The target is the HicB-like antitoxin of toxin-antitoxin system domain-containing protein from Colwelliaceae, possibly a single domain of it.

Target sequence: MRFPIVLLFNPEKNDYKITVPDMPGCECRAKTMDMGLNEIIAVIESHLSLLAEYSEDIPKASTFETHVSKMEYRGGVWAVVDIDITPFLGKSHKINVTLPELLIKKIDERVATDAEHKTRSGFLATAAINELKNQL

Starting minibinder sequence: MSEEMRIEYEIYEEEYRILKEIISRLFEEIAELRREIAEEGADSEEGRRKRRRVKQILRLIFKLQEEAERADNMMDALERQAAAAQ

Structure prediction before any mutation:
Amino acid sequence: MRFPIVLLFNPEKNDYKITVPDMPGCECRAKTMDMGLNEIIAVIESHLSLLAEYSEDIPKASTFETHVSKMEYRGGVWAVVDIDITPFLGKSHKINVTLPELLIKKIDERVATDAEHKTRSGFLATAAINELKNQL
Amino acid sequence: MSEEMRIEYEIYEEEYRILKEIISRLFEEIAELRREIAEEGADSEEGRRKRRRVKQILRLIFKLQEEAERADNMMDALERQAAAAQ
Repeated sequence: MRFPIVLLFNPEKNDYKITVPDMPGCECRAKTMDMGLNEIIAVIESHLSLLAEYSEDIPKASTFETHVSKMEYRGGVWAVVDIDITPFLGKSHKINVTLPELLIKKIDERVATDAEHKTRSGFLATAAINELKNQL
Repeated sequence: MSEEMRIEYEIYEEEYRILKEIISRLFEEIAELRREIAEEGADSEEGRRKRRRVKQILRLIFKLQEEAERADNMMDALERQAAAAQ
């Protein structure tokens, strides 16, 4: 899932403050942009781990356009971080689903030839995650 | 944007900023509680009590996030009204 982040230079402290608009409380400070970009990923993952521990939903990623006009981010440098949210979705459960026969056949053909999708269930999980990422 | 619309926008923008600050401070309180739980043991009586407190704080956070989203939506509506007047 892709989250916008903003880096704001503070000349008084001679450092950067990195914030995640979609995750209040996810912030860090770093002397360089490179250090800040690396650290904020770990901060985001720690935040998502907390939410998963308490069975809370993953925050929705918004677009950069929803935040760019706000005064608090004026003069900031924007980036997008891609976070694998799969570890934070909880335990696997066995479920029964009904799909059209031709679709099942196409899924099984894809799984047989694609190293990324090792099983029918793996294919479906990846497809669902991708569809949820595009929802918004 | 009219002067009245600009003032209204700034009120919602300040509300949004304040709500995000409060939410950030509540996540800091959760971080402290989690450190205490790690020291006391998650399955101890005190650890279980503090885990329930974390859940209560998370519920408050999500209610505040809904309020912040409403303020953000009002700002978006004002921006759309201003754009339509061009």

All structures and effects described here were computed, and none has been confirmed by experiment.

The first variant changed Leu58 to Val in the binder's second helix, and predicted affinity fell steeply from that of the starting design, which served as the reference. Leu58 had rested against the target's Tyr54, whereas the variant could not be placed reliably on the target. Valine is shorter and less suited to a helix, and either property may have mattered.

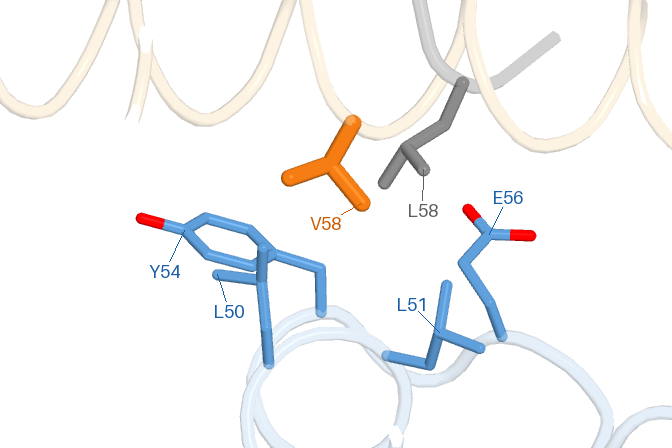
Leu58 to Val near target Leu50, Leu51, Tyr54 and Glu56, with the old side chain gray, the new one orange and target residues blue. Throughout, dashed lines are the polar contacts of just the one model drawn; a bond that most other predictions lack is treated as absent in the text.

Replacing Phe27 with Leu in the binder's first helix lowered predicted affinity. The phenyl ring had lain against target Pro24, His47 and Leu50, but leucine only grazed Pro24 and Gly25. The binder shifted, losing hydrogen bonds to target Met71 and Tyr73 while forming others to Glu72 and Tyr54. This surface probably needed a broad ring to cover it.

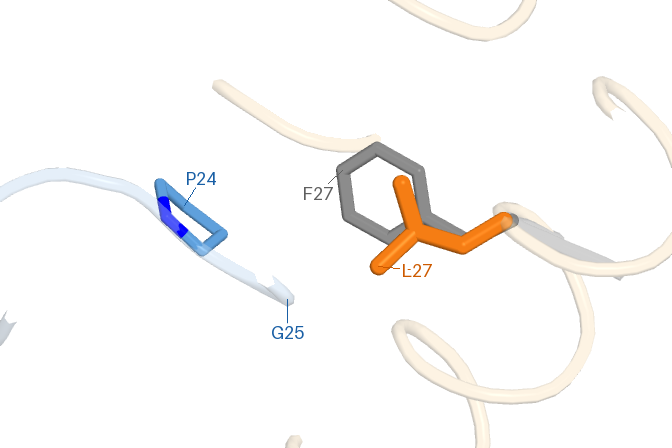
Phe27 to Leu beside target Pro24 and Gly25, with the old binder laid onto the new pose.

With Ser24 to Arg, also in the first helix, predicted affinity held steady. Serine had only skimmed target Gly25 and Glu27. Arginine leaned on Gly25, and the binder's Glu28 no longer sat near the like charge of target Glu27. These favorable-looking changes brought no net benefit, and serine was retained.

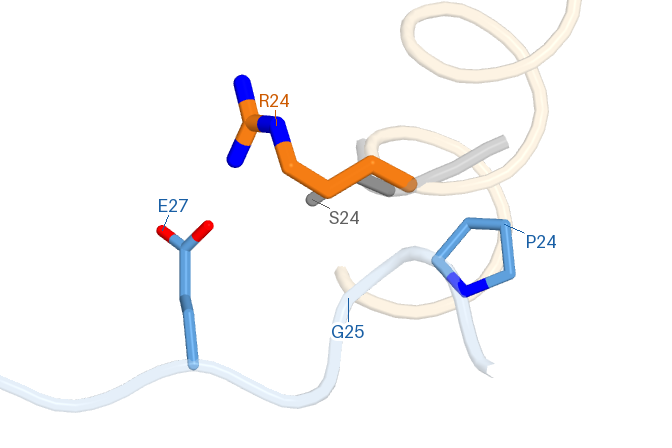
Ser24 to Arg near target Pro24, Gly25 and Glu27.

Changing Lys55 to Glu in the second helix made predicted affinity fall. Glutamate made fuller contact with target Tyr54 than lysine had, so packing did not explain the loss. Charge was a likelier cause, since the target's Tyr54 is flanked by the acidic Glu53 and Glu56.

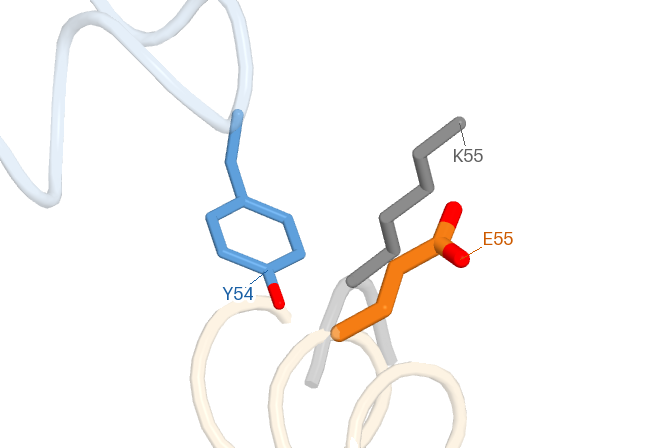
Lys55 to Glu beside target Tyr54.

Ile30 to Leu, in the first helix, caused a large fall in predicted affinity. Isoleucine had sat against target Leu50, and with leucine no dependable binding arrangement emerged. The two side chains have the same size but branch at different carbons, which suggested that shape mattered here as well as hydrophobicity.

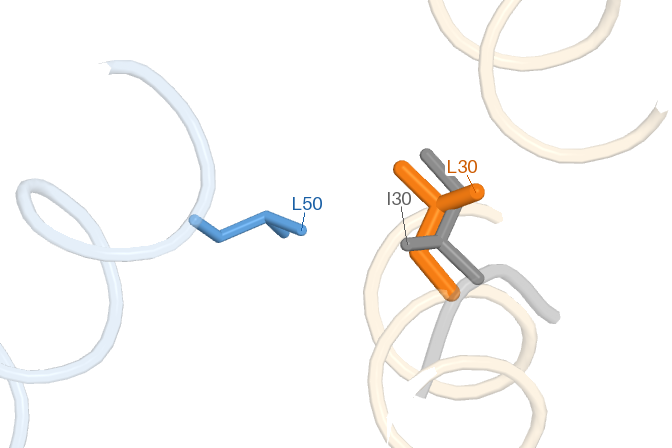
Ile30 to Leu beside target Leu50.

When Phe62 was changed to Tyr in the second helix, predicted affinity rose sharply. Phenylalanine had lain against target Glu56. In a shifted pose, tyrosine instead nestled among target Pro24, His47, Leu51 and Pro59 and hydrogen-bonded to His47. Its hydroxyl plausibly anchored the ring in this mostly nonpolar pocket. The binder's Tyr16 also moved from target Lys70 to Glu72, and hydrogen bonds to target Met71 and Tyr73 were lost. This variant became the reference, and Tyr62 was carried forward.

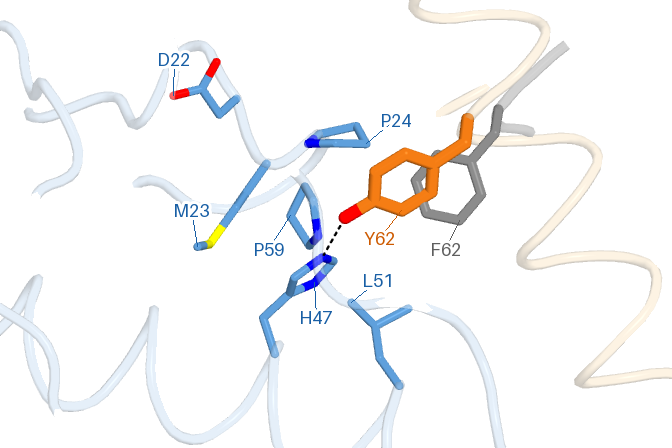
Phe62 to Tyr among target Asp22, Met23, Pro24, His47, Leu51 and Pro59, with the old binder laid onto the new pose.

Replacing Arg34 with Tyr in the first helix brought predicted affinity far below the new reference. Arginine had lain along target Leu50 and Tyr54 and formed a salt bridge with Glu53. Tyrosine touched the same residues and hydrogen-bonded to Glu53 and Tyr54, but the binder's Ile30, Leu58 and Arg59 lost contact with target Leu50, Leu51 and Glu56, respectively. The rigid ring may have made its own contacts at its neighbors' expense.

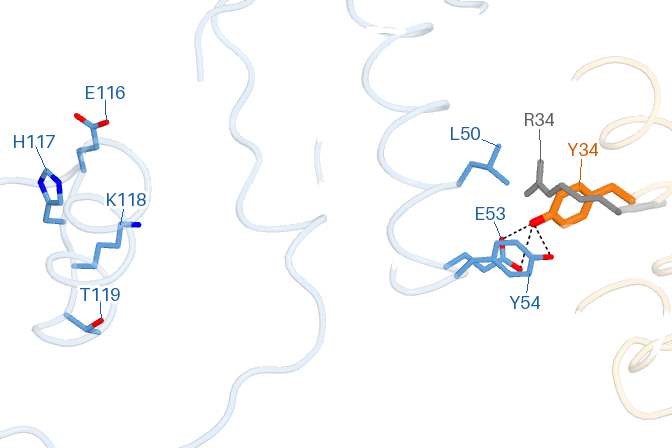
Arg34 to Tyr with target Leu50, Glu53, Tyr54 and the stretch from Glu116 to Thr119.

A variant combining Asp72 to Ile and Glu79 to Trp, late in the second helix, left predicted affinity about level. Aspartate had contacted target Lys70 and hydrogen-bonded to the Met71 backbone, whereas isoleucine merely brushed target Glu72. Tryptophan kept glutamate's contact with target Met71 but lost its salt bridge to Arg74. The separate effects could not be distinguished, and neither replacement was kept.

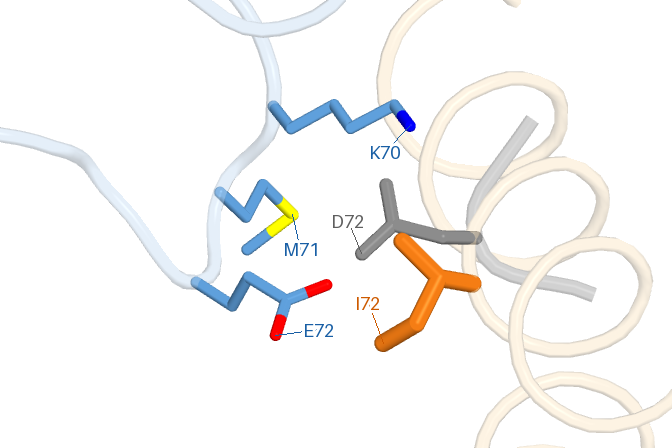
Asp72 to Ile near target Lys70, Met71 and Glu72.

Ala42 to Lys, in the loop between the binder's helices, had no appreciable effect on predicted affinity. Neither side chain made lasting contact with the target, so the added charge had no evident partner.

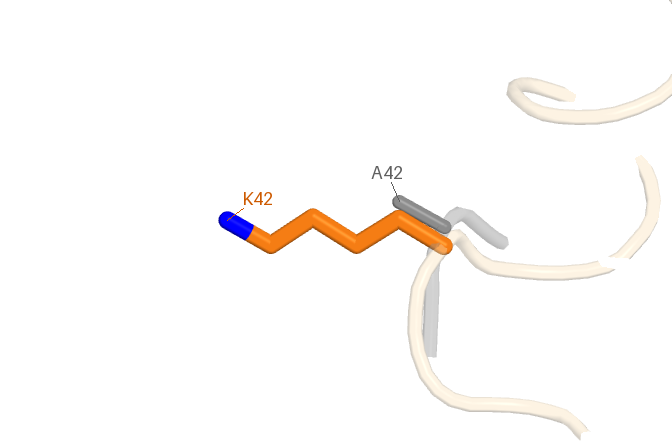
Ala42 to Lys, with no target residue close enough to be drawn.

At the next loop position, Asp43 to Trp left predicted affinity essentially unchanged. Like aspartate, the much larger tryptophan found no persistent hold on the target. The reference kept its original loop.

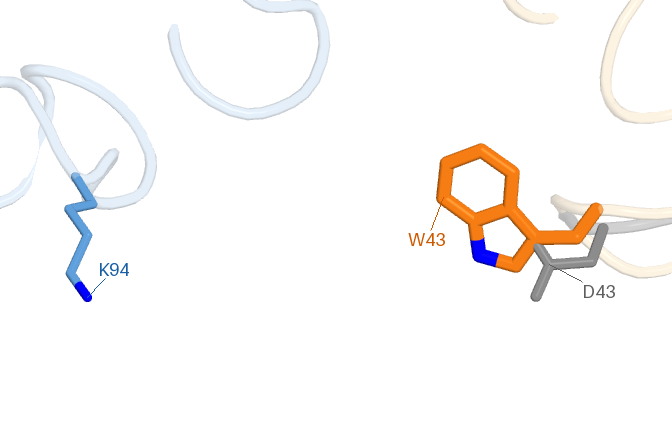
Asp43 to Trp, shown with target Lys94.

Changing Glu69 to Met in the second helix neither raised nor lowered predicted affinity appreciably. A salt bridge to target Lys70 gave way to nonpolar contact with the same residue. Lysine offers both a charged tip and a hydrocarbon stem, so the two interactions may have been of similar value.

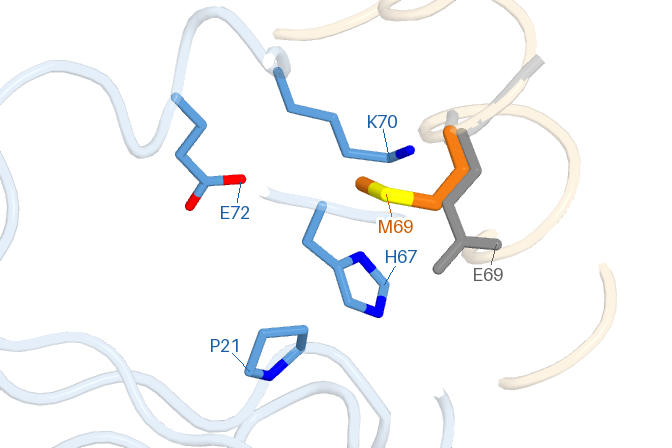
Glu69 to Met near target Pro21, His67, Lys70 and Glu72.

With Arg34 to Gln, predicted affinity stayed close to the reference. Glutamine made only glancing contact with target Leu50, Glu53 and Tyr54, and the binder's Arg51 took up a salt bridge with Glu53. Arginine was therefore dispensable at position 34, although it was retained. The earlier loss with tyrosine more likely reflected the ring's bulk than the missing charge.

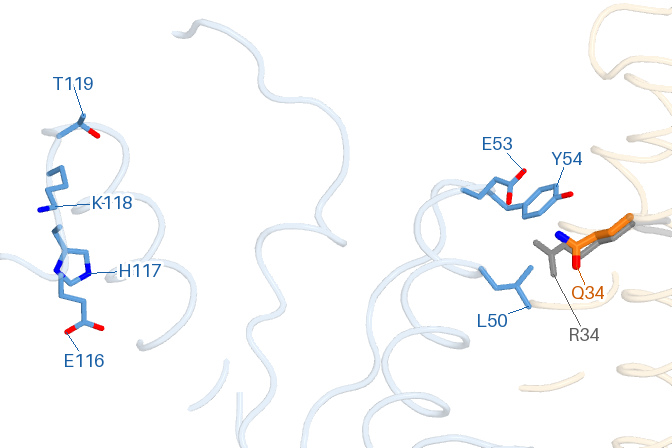
Arg34 to Gln with target Leu50, Glu53, Tyr54 and the stretch from Glu116 to Thr119.

Phe27 to Gln sent predicted affinity down sharply. In the reference, the ring covered target Pro24, Gly25 and His47. Glutamine kept the Gly25 contact and hydrogen-bonded to the Pro24 backbone, but it no longer reached His47, and the binder's Ile30 came away from target Leu50. As with leucine, the loss of a broad aromatic face was the probable cause, and the new hydrogen bond did not compensate.

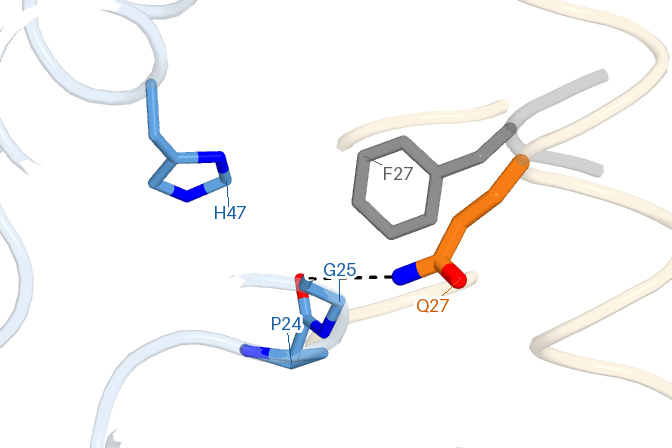
Phe27 to Gln near target Pro24, Gly25 and His47.

Predicted affinity scarcely moved when the binder's Asp72 was changed to Glu. The longer side chain gave up the hydrogen bond to the target's Met71 backbone and formed a salt bridge with Lys70, but it also approached the target's own Glu72. Attraction and repulsion may have roughly cancelled.

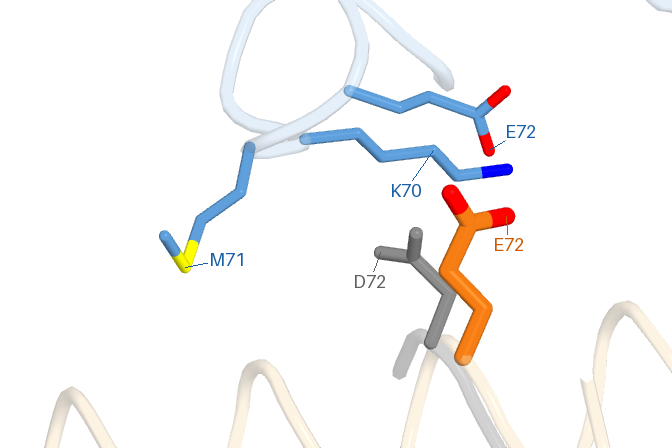
Binder Asp72 to Glu near target Lys70, Met71 and Glu72.

Replacing Glu79 with Gln gave much the same predicted affinity as the reference. Contact with target Met71 persisted, and the salt bridge to Arg74 became a hydrogen bond. A negative charge seemed unnecessary here, and the replacement was not carried forward.

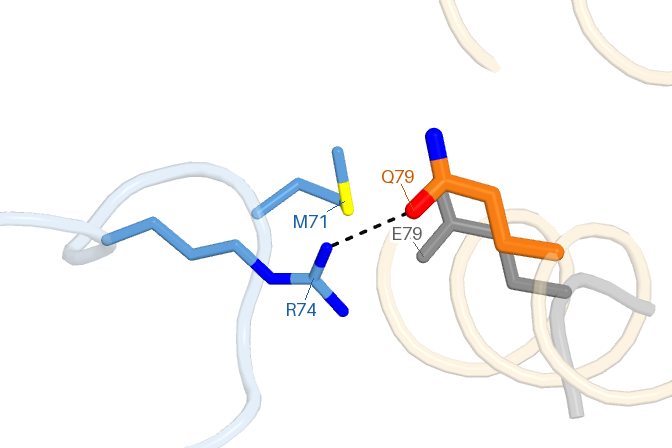
Glu79 to Gln beside target Met71 and Arg74.

Tyr62 to Leu together with Asp72 to Ser produced a steep fall in predicted affinity. Leucine touched target Leu51 and Glu56 but gave up Pro24, Pro59 and the hydrogen bond to His47, while serine hydrogen-bonded to target Lys70. The pose shifted, and the binder's Phe27 lost contact with target Pro24. Vacating the tyrosine pocket was the likelier cause, given the earlier gain there, although the paired replacements prevented a firm assignment.

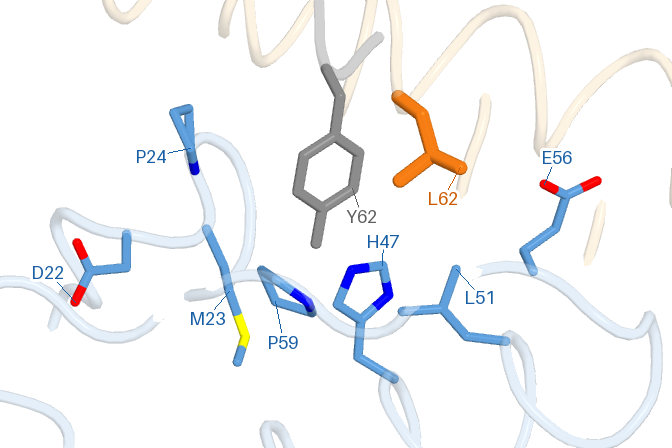
Tyr62 to Leu among target Asp22, Met23, Pro24, His47, Leu51, Glu56 and Pro59.

In a variant carrying Tyr16 to Pro and Phe27 to Glu, both in the first helix, predicted affinity fell heavily. Tyr16 had rested on and hydrogen-bonded to target Glu72, and Phe27 had covered Pro24, Gly25 and His47. The variant yielded no trustworthy complex. Proline tends to break helices, and glutamate put a charge in place of a nonpolar ring, so either could have been responsible.

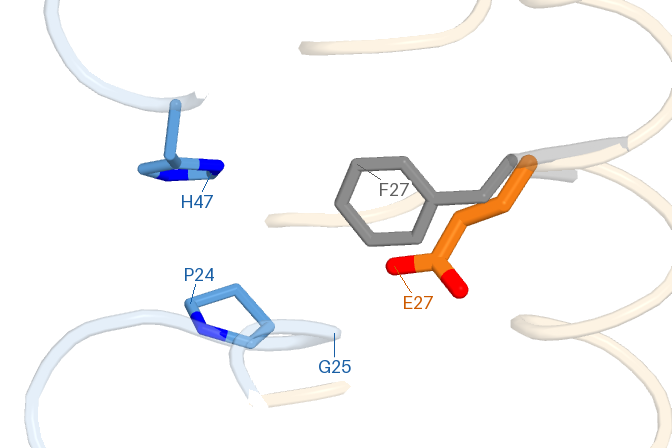
Phe27 to Glu near target Pro24, Gly25 and His47, with the variant laid onto the earlier design's pose.

Combining Asp72 to Ser with Glu79 to Tyr made predicted affinity rise. Serine hydrogen-bonded to target Glu72, replacing aspartate's contacts with Lys70 and Met71. Tyrosine lay against target Met71 and Arg74, trading a salt bridge for ring packing. The binder's Gln65 and Asn73 gained hydrogen bonds to the target's Pro21 backbone and Lys70, respectively, and its Asp76 settled against target Ser69. The pair may have seated this end of the helix more snugly, but neither replacement was tested alone. Both were carried into the new reference.

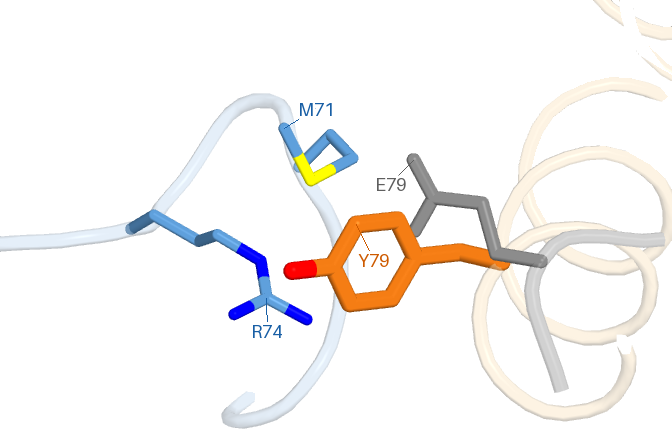
Glu79 to Tyr beside target Met71 and Arg74.

That variant was the best overall. It differed from the start by Phe62 to Tyr, Asp72 to Ser and Glu79 to Tyr, and it had a far higher predicted affinity and a confidently modelled interface.

Final sequence: MSEEMRIEYEIYEEEYRILKEIISRLFEEIAELRREIAEEGADSEEGRRKRRRVKQILRLIYKLQEEAERASNMMDALYRQAAAAQ

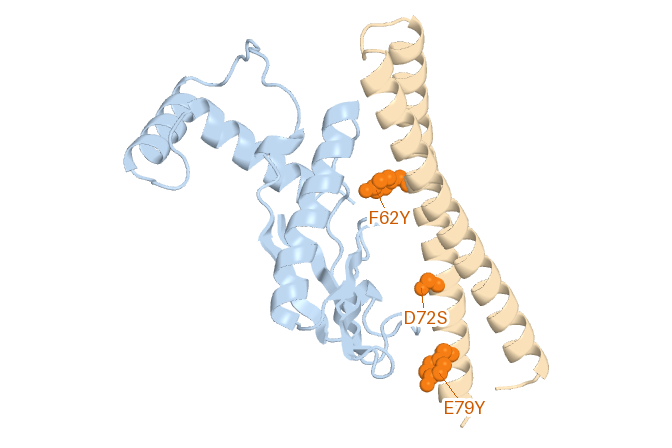
The whole final complex, with the target pale blue, the binder pale orange and the side chains that differ from the start as orange spheres.

The predictions favored a binder that fitted closely over the target's Pro24, His47, Leu50, Leu51 and Tyr54. Binder position 62 did best with tyrosine, whose ring occupied the pocket and whose hydroxyl could bond to target His47. Position 27 favored the broad ring of phenylalanine, and positions 30 and 58 favored isoleucine and leucine, respectively, over even close relatives. Facing the target's acidic Glu53 and Glu56, lysine was preferred to glutamate at binder position 55, while position 34 accepted a flexible, polar arginine or glutamine.

The target loop from Ser69 to Arg74 was more tolerant, and there the predictions favored a small polar serine at binder position 72 paired with tyrosine at 79. Replacements at binder positions 24, 42, 43 and 69 offered no predicted gain. The changes to avoid were smaller or polar side chains at 27, altered branching at 30 or 58, a bulky ring at 34, a negative charge at 55 and, probably, loss of the tyrosine at 62.